Side-chain changes in a minibinder against a Streptomyces anti-sigma factor antagonist

The target was an anti-sigma factor antagonist from Streptomyces. Its site was a largely helical surface, with hydrophobic side chains bordered by serines and charged residues.

Target sequence: MTDVPATLHLTVHHPRPGLAIATVAGDMDTRTADTLRREASGIIEQGCPHLVLDLAQVGFCDSAGLSALIGLWHATQALGGALGLADVPDRLMRMLVLTGVDAVLPVHANAAEALTTMTHGPSTSTAAHGSITHPSAGDGSGEPTGV

Starting 64-residue minibinder: PSIASLRRALEEILEAGEDEVEAGRERFLGLLLSMDLSPEEMRELEEYIEEFYERVERKRRAAQ

A model of the two together, with the target as the first chain:
């Protein structure tokens, strides 16, 4: 008995508390979207509000896969987290851009980059020390990047 | 907010010049994220997104 056409598998690891990386293998389409929703939302709800989906082993993705990703994004938002994507297949990337969904689902070159970004963020807080003591237009040599 | 509003937003993306495509995407996204779609409406939207993707790809090839 061959089950080849309709499989999707997640392999999960937890590089830090509250964050999981799930490697998705297979297709993300109408036949598999429910499995993706169920398994990834389970990870999120069991203590990982931050989730990275590594899509390097995903073959085909359609709009049902996209729909599942939006649902997962909502699940991370409900817990104050985020959903990131890594190694996004070209077809899914085009759909994300076409619909604007890439604005809420950041795309990274790979899972290591996603982990770095989601751990640190583009900026930590306004408490980050970056205040400037004088205008840079002055004759005094400012410290444009010394902080 | 309805599935018809989402369809209109996507159609406006197709009609937009390059300078206005981002605004159209932002509007579609805003509607999409704010709406509570039933499973039937979600399936309908998924089919429309596939059709829309195909239309965009056809337009891109014709512009070559």
């Amino acid at each position: 008995m061959t089950d080849v056409p309709a499989t999707l598998h997640l392999t999960v690891h937890h590089p830090r508390p509250g964050l999981a990386i799930a490697t998705v293998a297979g297709d993300m389409d109408t036949r598999t979207a429910d499995t993706l929703r169920r398994e990834a939302s389970g990870i999120i709800e069991q203590g990982c509000p931050h989730l990275v989906l590594d899509l390097a082993q995903v073959g085909f993705c359609d709009s049902a896969g996209l729909s599942a990703l939006i649902g997962l994004w909502h699940a991370t938002q409900a817990l104050g987290g985020a959903l990131g994507l890594a190694d996004v297949p070209d077809r899914l990337m085009r759909m994300l851009v076409l619909t604007g969904v890439d604005a809420v689902l950041p795309v990274h070159a790979n899972a290591a980059e996603a982990l770095t970004t989601m751990t640190h963020g583009p900026s930590t807080s306004t408490a980050a020390h970056g205040s400037i003591t004088h205008p840079s237009a002055g004759d005094g040599s400012g410290e444009p990047t010394g902080v | 907010p309805s599935i018809a509003s989402l369809r209109r937003a996507l159609e406006e993306i197709l009609e937009a010049g390059e300078d206005e495509v981002e605004a159209g995407r932002e509007r579609f996204l805003g509607l999409l994220l704010s709406m509570d779609l039933s499973p039937e409406e979600m399936r309908e939207l998924e089919e429309y997104i596939e059709e829309f993707y195909e239309r965009v790809e056809r337009k891109r090839r014709a512009a070559q």

At the outset, the binder's second helix lay against target Ile70, Trp73 and the stretch from Val97 to Val104. Its third helix ran from target Arg37, Ser63 and Ser67 across to Arg91, Arg94 and Leu98. All structures and outcomes described here were computed, and none was verified by experiment. Each step applied one or two swaps to the working design, the best binder up to that point.

(1) The p.Met42Arg + p.Ile49Leu variant showed better predicted binding and became the working design. In the binder's third helix, Met42 had rested on target Ser67, whereas Arg42 lay against target Arg37 despite their shared charge. Ile49 had packed against target Ser63 and Leu66, while Leu49 only grazed Ser63 and Thr99. These contacts did not explain the gain, and neither swap could be credited alone.

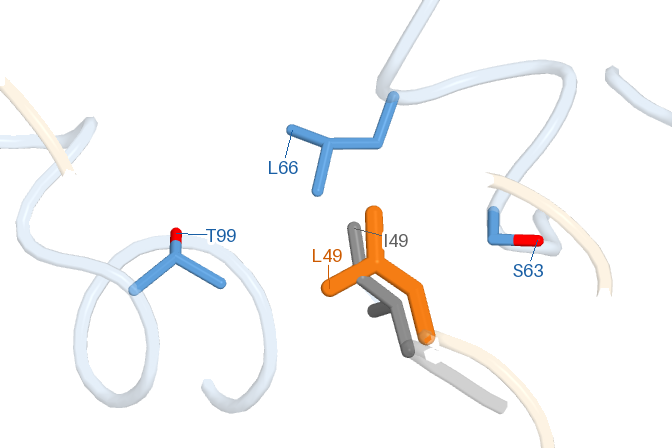
The p.Ile49Leu swap, with the old side chain in gray, the new one in orange, and target Ser63, Leu66 and Thr99 in blue. Each close-up shows one of several predicted models, with close polar atoms joined by dashes; only those that persist from model to model count as bonds in the text.

(2) Per the model, p.Leu33Arg + p.Glu50Gln probably impaired recognition severely, and the pair was discarded. Binder Arg33 still met target Trp73 but lost leucine's contacts with Val104 and His74. Binder Glu50 had formed hydrogen bonds to target Ser63 and a salt bridge with Arg91; Gln50 bonded to Ser63 only through its own backbone. Either charging a hydrophobic contact or neutralizing the salt bridge could have been responsible.

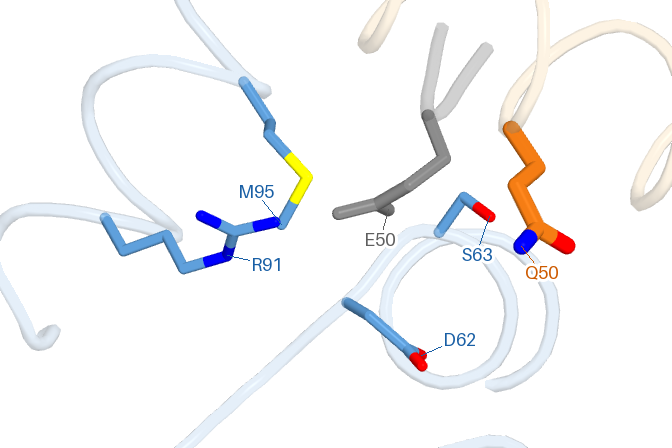
The p.Glu50Gln swap beside target Asp62, Ser63, Arg91 and Met95.

(3) According to the prediction, the p.Arg42Glu + p.Glu50Tyr variant bound far worse than the working design and was dropped. It could not be placed reliably on the target. Glutamate at binder position 42 might have complemented target Arg37, but tyrosine at 50 again removed the charge that paired with target Arg91, a plausible cause of the decline.

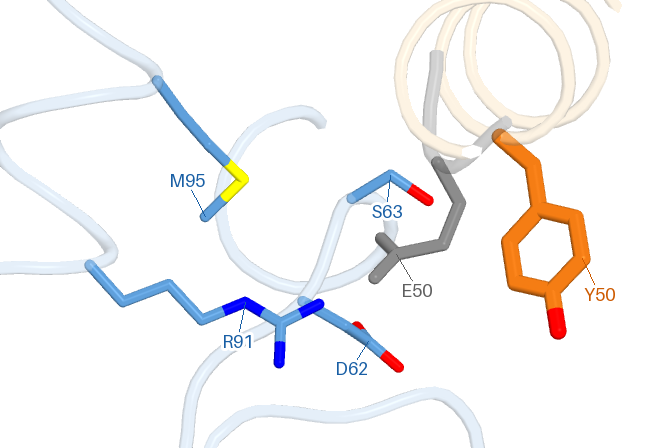
The p.Glu50Tyr swap with target Asp62, Ser63, Arg91 and Met95.

(4) Once p.Arg25Glu + p.Leu32Ala was made, the modelled interaction was badly undermined, and neither swap was kept. In the binder's second helix, Arg25 had hydrogen-bonded to the backbone of target Val97, and Leu32 had rested on target Ile70. No dependable arrangement emerged for the variant, which presumably suffered from losing a hydrogen-bond donor, hydrophobic bulk, or both.

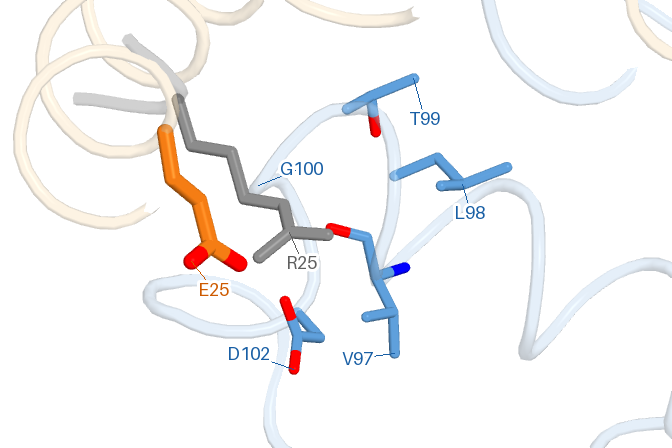
The p.Arg25Glu swap near target Val97, Leu98, Thr99 and Gly100.

(5) The p.Ala4Glu variant showed essentially unchanged predicted binding and was not adopted. Position 4, in the binder's first helix, made no lasting target contact as either residue, so the added charge apparently had nothing at the interface to act on.

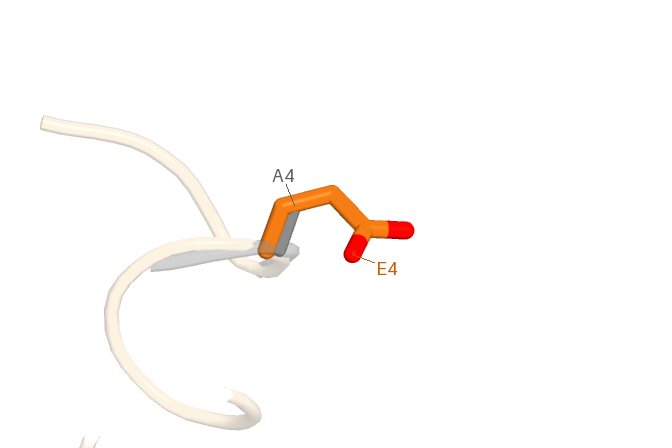
The p.Ala4Glu swap, with no target residue near enough to draw.

(6) In the model, p.Leu29Glu + p.Glu47Phe probably impaired recognition greatly, so the working design stood. Binder Leu29 had lain against target Gly100 and Val101, but Glu29 retained only Gly100. Binder position 47 merely brushed target Ser63 before and after. A carboxylate facing a hydrophobic patch seemed the likelier cause, although the swaps were not separated.

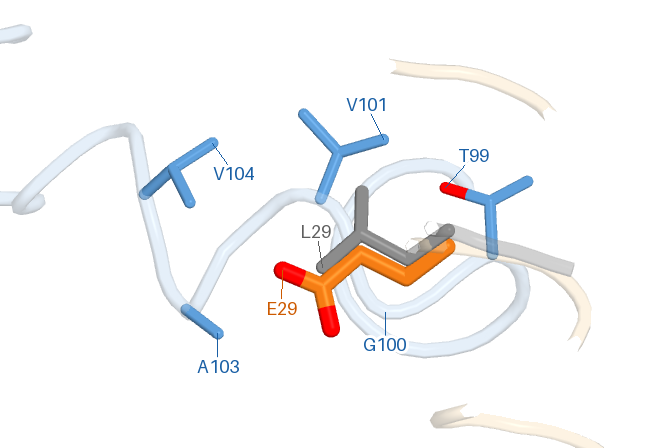
The p.Leu29Glu swap beside target Gly100, Val101 and Val104.

(7) The p.Ser5Asp + p.Gly17Ser variant was predicted to bind better than the working design, and replaced it. Neither position 5 in the binder's first helix nor position 17 in a loop engaged the target steadily, before or after. An effect on the binder's own fold was conceivable, since serine is less flexible than glycine, but the contacts offered no explanation.

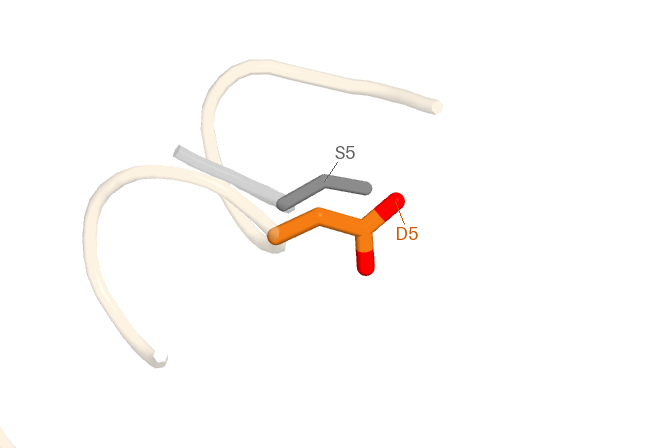
The p.Ser5Asp swap, with no target residue within drawing distance.

(8) Once p.Val56Ser was made, the computed interaction was strengthened, and the swap was carried forward. Serine, in the binder's third helix, still rested on target Leu98 as valine had. Binder Tyr53 gained contact with that leucine, while binder Arg25 stopped packing against target Val97. The smaller side chain may have let the tyrosine, one helical turn away, settle more closely.

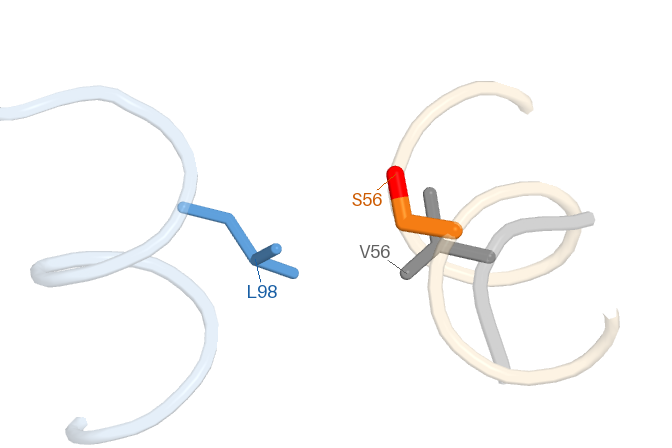
The p.Val56Ser swap next to target Leu98.

(9) The p.Leu33Phe + p.Leu49Asn variant showed far poorer predicted binding and was set aside. Binder Leu33 had sat against target Trp73 and Val104, and binder Leu49 against target Ser63. The variant's placement was too uncertain to reveal new contacts. The ring may have crowded the first spot, or asparagine, which is polar and a poor helix former, may have unsettled the second.

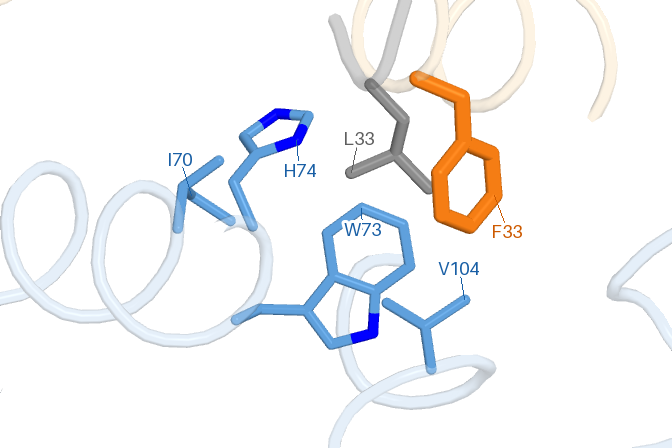
The p.Leu33Phe swap, overlaid on the earlier design's pose, with target Ile70, Trp73, His74 and Val104.

(10) Per the model, p.Arg25Met probably caused a large loss of recognition, and arginine was retained. Binder Arg25 had hydrogen-bonded to the backbone of target Val97 and Leu98 while lying along Leu98, Thr99 and Gly100. With methionine, no trustworthy complex was obtained. Because this side chain is long but cannot donate hydrogen bonds, the result suggested that the guanidinium group mattered, consistent with step 4.

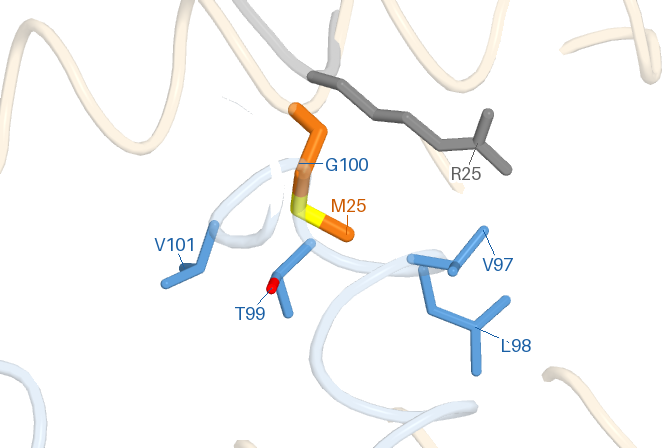
The p.Arg25Met swap, overlaid on the earlier design's pose, with target Val97 through Val101.

(11) According to the prediction, the p.Leu29Phe variant bound far worse than the working design and was rejected. Like leucine, binder Phe29 contacted target Val101 and Val104, but binder Tyr53 lost its contact with target Leu98. The larger ring may have shifted the binder, implying that hydrophobicity alone was insufficient here.

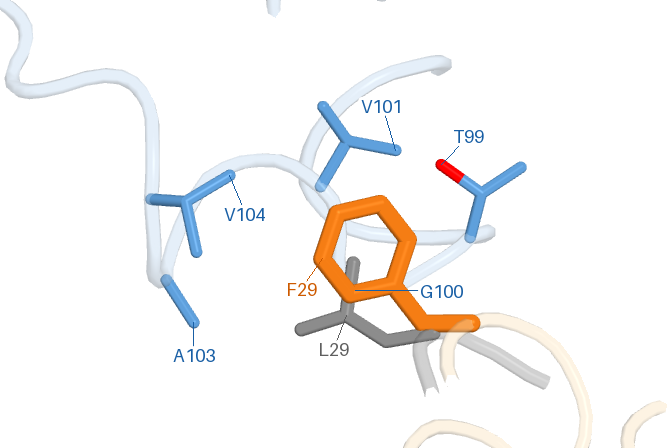
The p.Leu29Phe swap near target Gly100, Val101 and Val104.

(12) With p.Glu26Arg in place, the modelled interaction was preserved about as in the working design, which stayed unchanged. Although adjacent to binder Arg25 in the second helix, position 26 held no persistent target contact with either charge, which probably explained its tolerance.

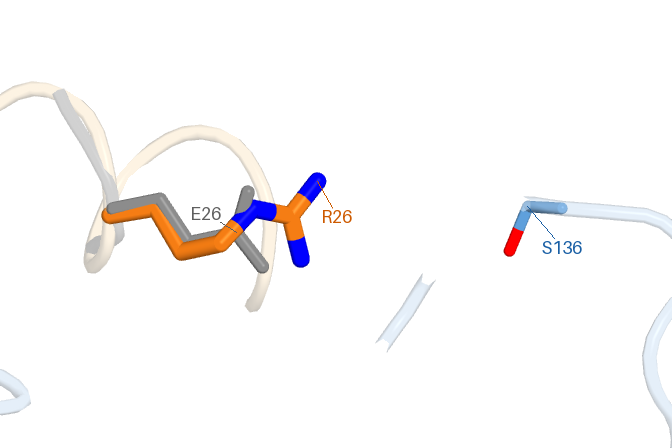
The p.Glu26Arg swap with target Ser136.

(13) The p.Ile3Val + p.Ser38Thr variant showed much the same predicted binding and was not carried forward. Both swaps were conservative, one in the binder's first helix and one in a loop, and neither old nor new residues consistently reached the target.

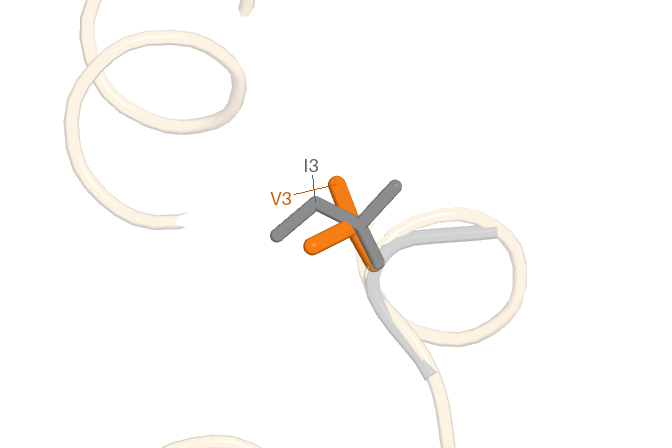
The p.Ile3Val swap, with no target residue close enough to appear.

(14) By the model's account, p.Glu46Tyr + p.Tyr53Phe probably impaired recognition severely, and both swaps were dropped. Binder Tyr46 kept glutamate's contacts with target Ser63 and Ala64 and reached target Thr30, but lost the packing and hydrogen bond at Ser67. Binder Phe53 preserved tyrosine's contacts with target Arg91, Met95 and Leu98 and added Arg94. This pointed toward position 46, without excluding a role for the hydroxyl removed at 53.

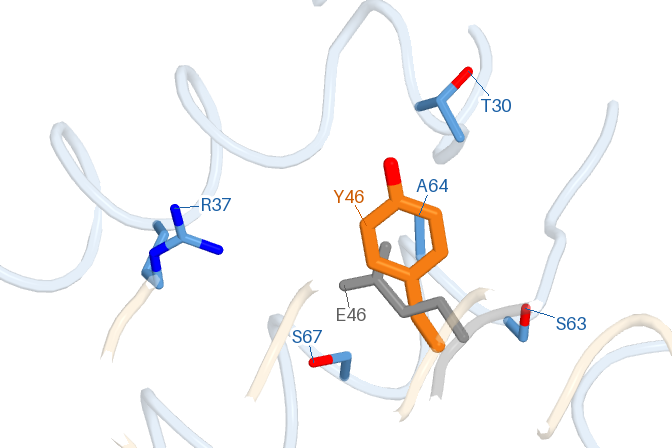
The p.Glu46Tyr swap among target Thr30, Arg37, Ser63, Ala64 and Ser67.

(15) The p.Glu46Phe + p.Phe52Tyr variant was predicted to bind far worse than the working design and was discarded. Binder Phe46 still covered target Ser63, Ala64 and Ser67 but lacked the hydrogen bond to Ser67. Binder Tyr52 kept target Leu98 and lost Thr99. Either loss could have contributed, and new packing by binder Arg25 and Glu50 evidently did not compensate.

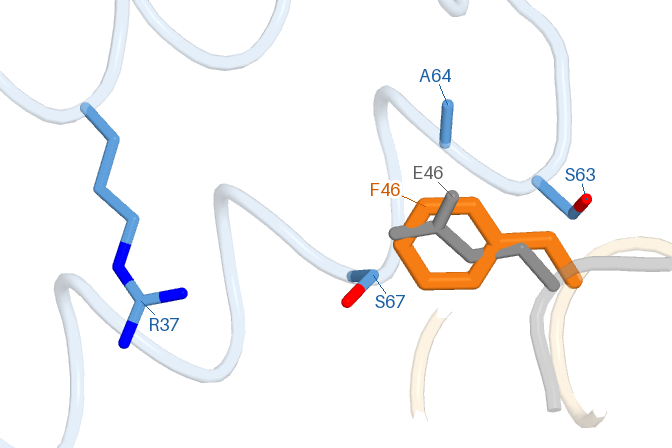
The p.Glu46Phe swap beside target Arg37, Ser63, Ala64 and Ser67.

(16) Once p.Gly30Ser + p.Leu45Phe was made, the computed interaction was undermined, and the pair was not kept. These positions, in the binder's second and third helices, had no stable target contacts in either form, yet binder Tyr53 parted from target Leu98. Added bulk may have altered how the helices fitted together.

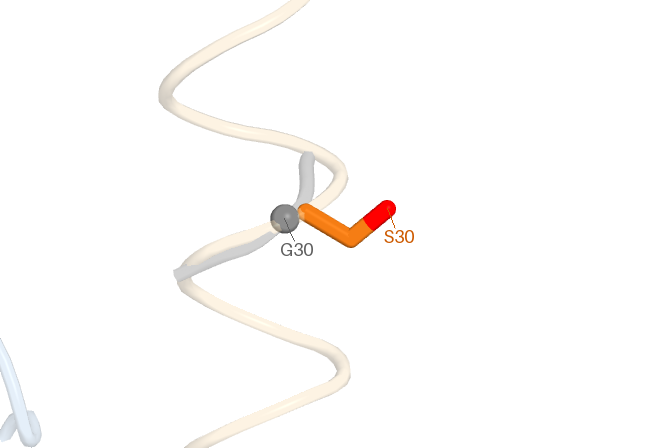
The p.Gly30Ser swap, with no target residue in drawing range.

(17) The p.Leu31Lys + p.Glu47Arg variant showed better predicted binding and became the working design. Binder position 31 had no regular target contact before or after, and Arg47 gave up glutamate's glancing contact with target Ser63. Binder Glu50, however, now packed against that serine. Arg47 might have steadied Glu50 from one turn away, but the contribution of each swap was unresolved.

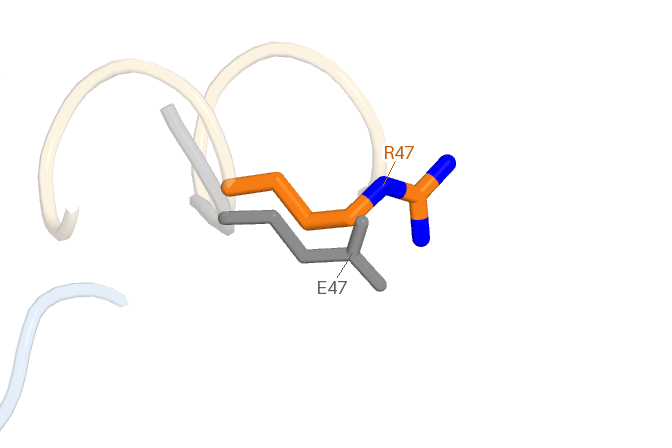
The p.Glu47Arg swap, with no target residue near enough to show.

(18) Per the model, p.Phe28Trp + p.Arg42Lys probably impaired recognition greatly, and neither swap was adopted. Binder Trp28 kept phenylalanine's contact with target Thr99 and added a hydrogen bond to its backbone, while binder Lys42 lost contact with target Arg37. Binder Leu29, Glu50 and Phe52 also stopped packing against target Val104, Ser63 and Thr99, respectively. The new bond appeared to be outweighed by a looser overall fit.

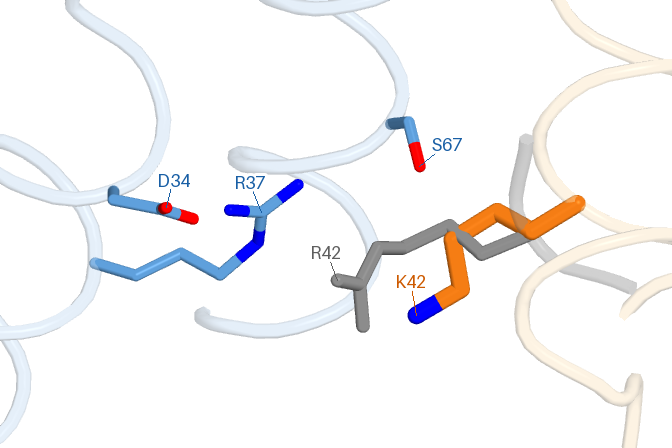
The p.Arg42Lys swap near target Asp34, Arg37 and Ser67.

(19) According to the prediction, the p.Glu46Ser variant bound worse than the working design, so glutamate stayed. Binder Ser46 still touched target Ser63 and Ala64, but its backbone no longer bonded to Ser63, and it lost both packing and hydrogen bonding at Ser67. Serine was probably too short. Tyrosine and phenylalanine had also forfeited the Ser67 bond, supporting its importance.

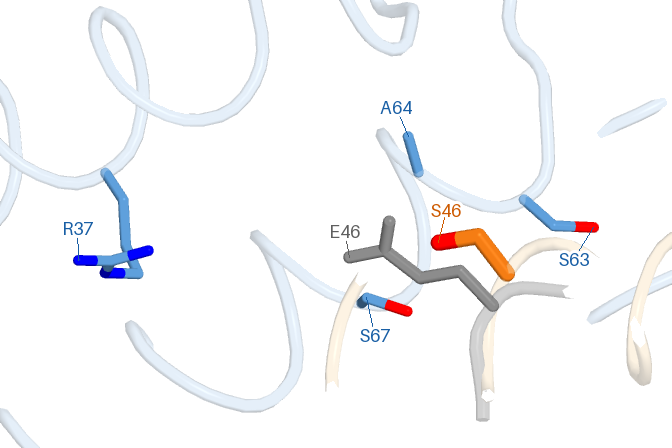
The p.Glu46Ser swap with target Arg37, Ser63, Ala64 and Ser67.

The best design overall came from step 17 and was predicted to bind far better than the starting minibinder, with a confidently modelled interface. It carried p.Ser5Asp + p.Gly17Ser + p.Leu31Lys + p.Met42Arg + p.Glu47Arg + p.Ile49Leu + p.Val56Ser.

Final sequence: PSIADLRRALEEILEASEDEVEAGRERFLGKLLSMDLSPEERRELERYLEEFYERSERKRRAAQ

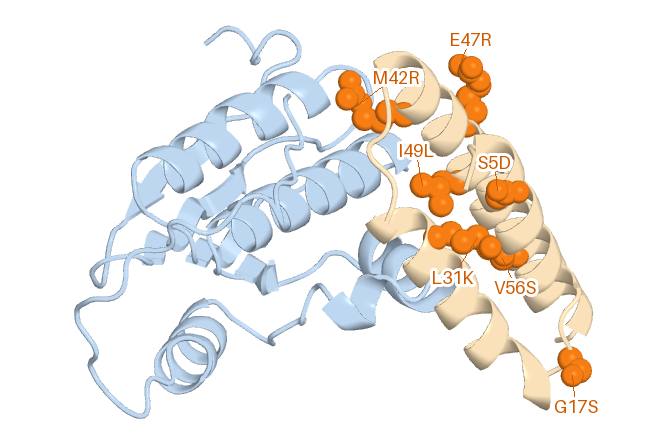
The whole final complex, with the target in pale blue, the binder in pale orange, and side chains that differ from the start as orange spheres.

The predictions favored a closely fitted hydrophobic center held between polar anchors. On the binder's second helix, this meant arginine at 25 to bond to the backbone of target Val97 and Leu98, phenylalanine at 28 against Thr99, and leucines at 29 and 33 over Val101, Val104 and Trp73. On the third, it meant glutamates at 46 and 50 for target Ser63, Ser67 and Arg91, with phenylalanine at 52, tyrosine at 53 and a small serine at 56 around target Leu98. Binder Arg42 lay against target Arg37, and binder Glu57 formed a salt bridge with target Arg94, although position 57 was never varied.

Single swaps gave the clearest predicted warnings, against removing the hydrogen-bond donor at 25, enlarging the leucine at 29 or shortening the glutamate at 46. Paired swaps argued less directly against charges at 29 and 33, a neutral residue at 50, and bulkier aromatic side chains at 28, 33, 46 and 52. The favored designs kept these anchors intact and changed residues at the edge of the interface or away from it.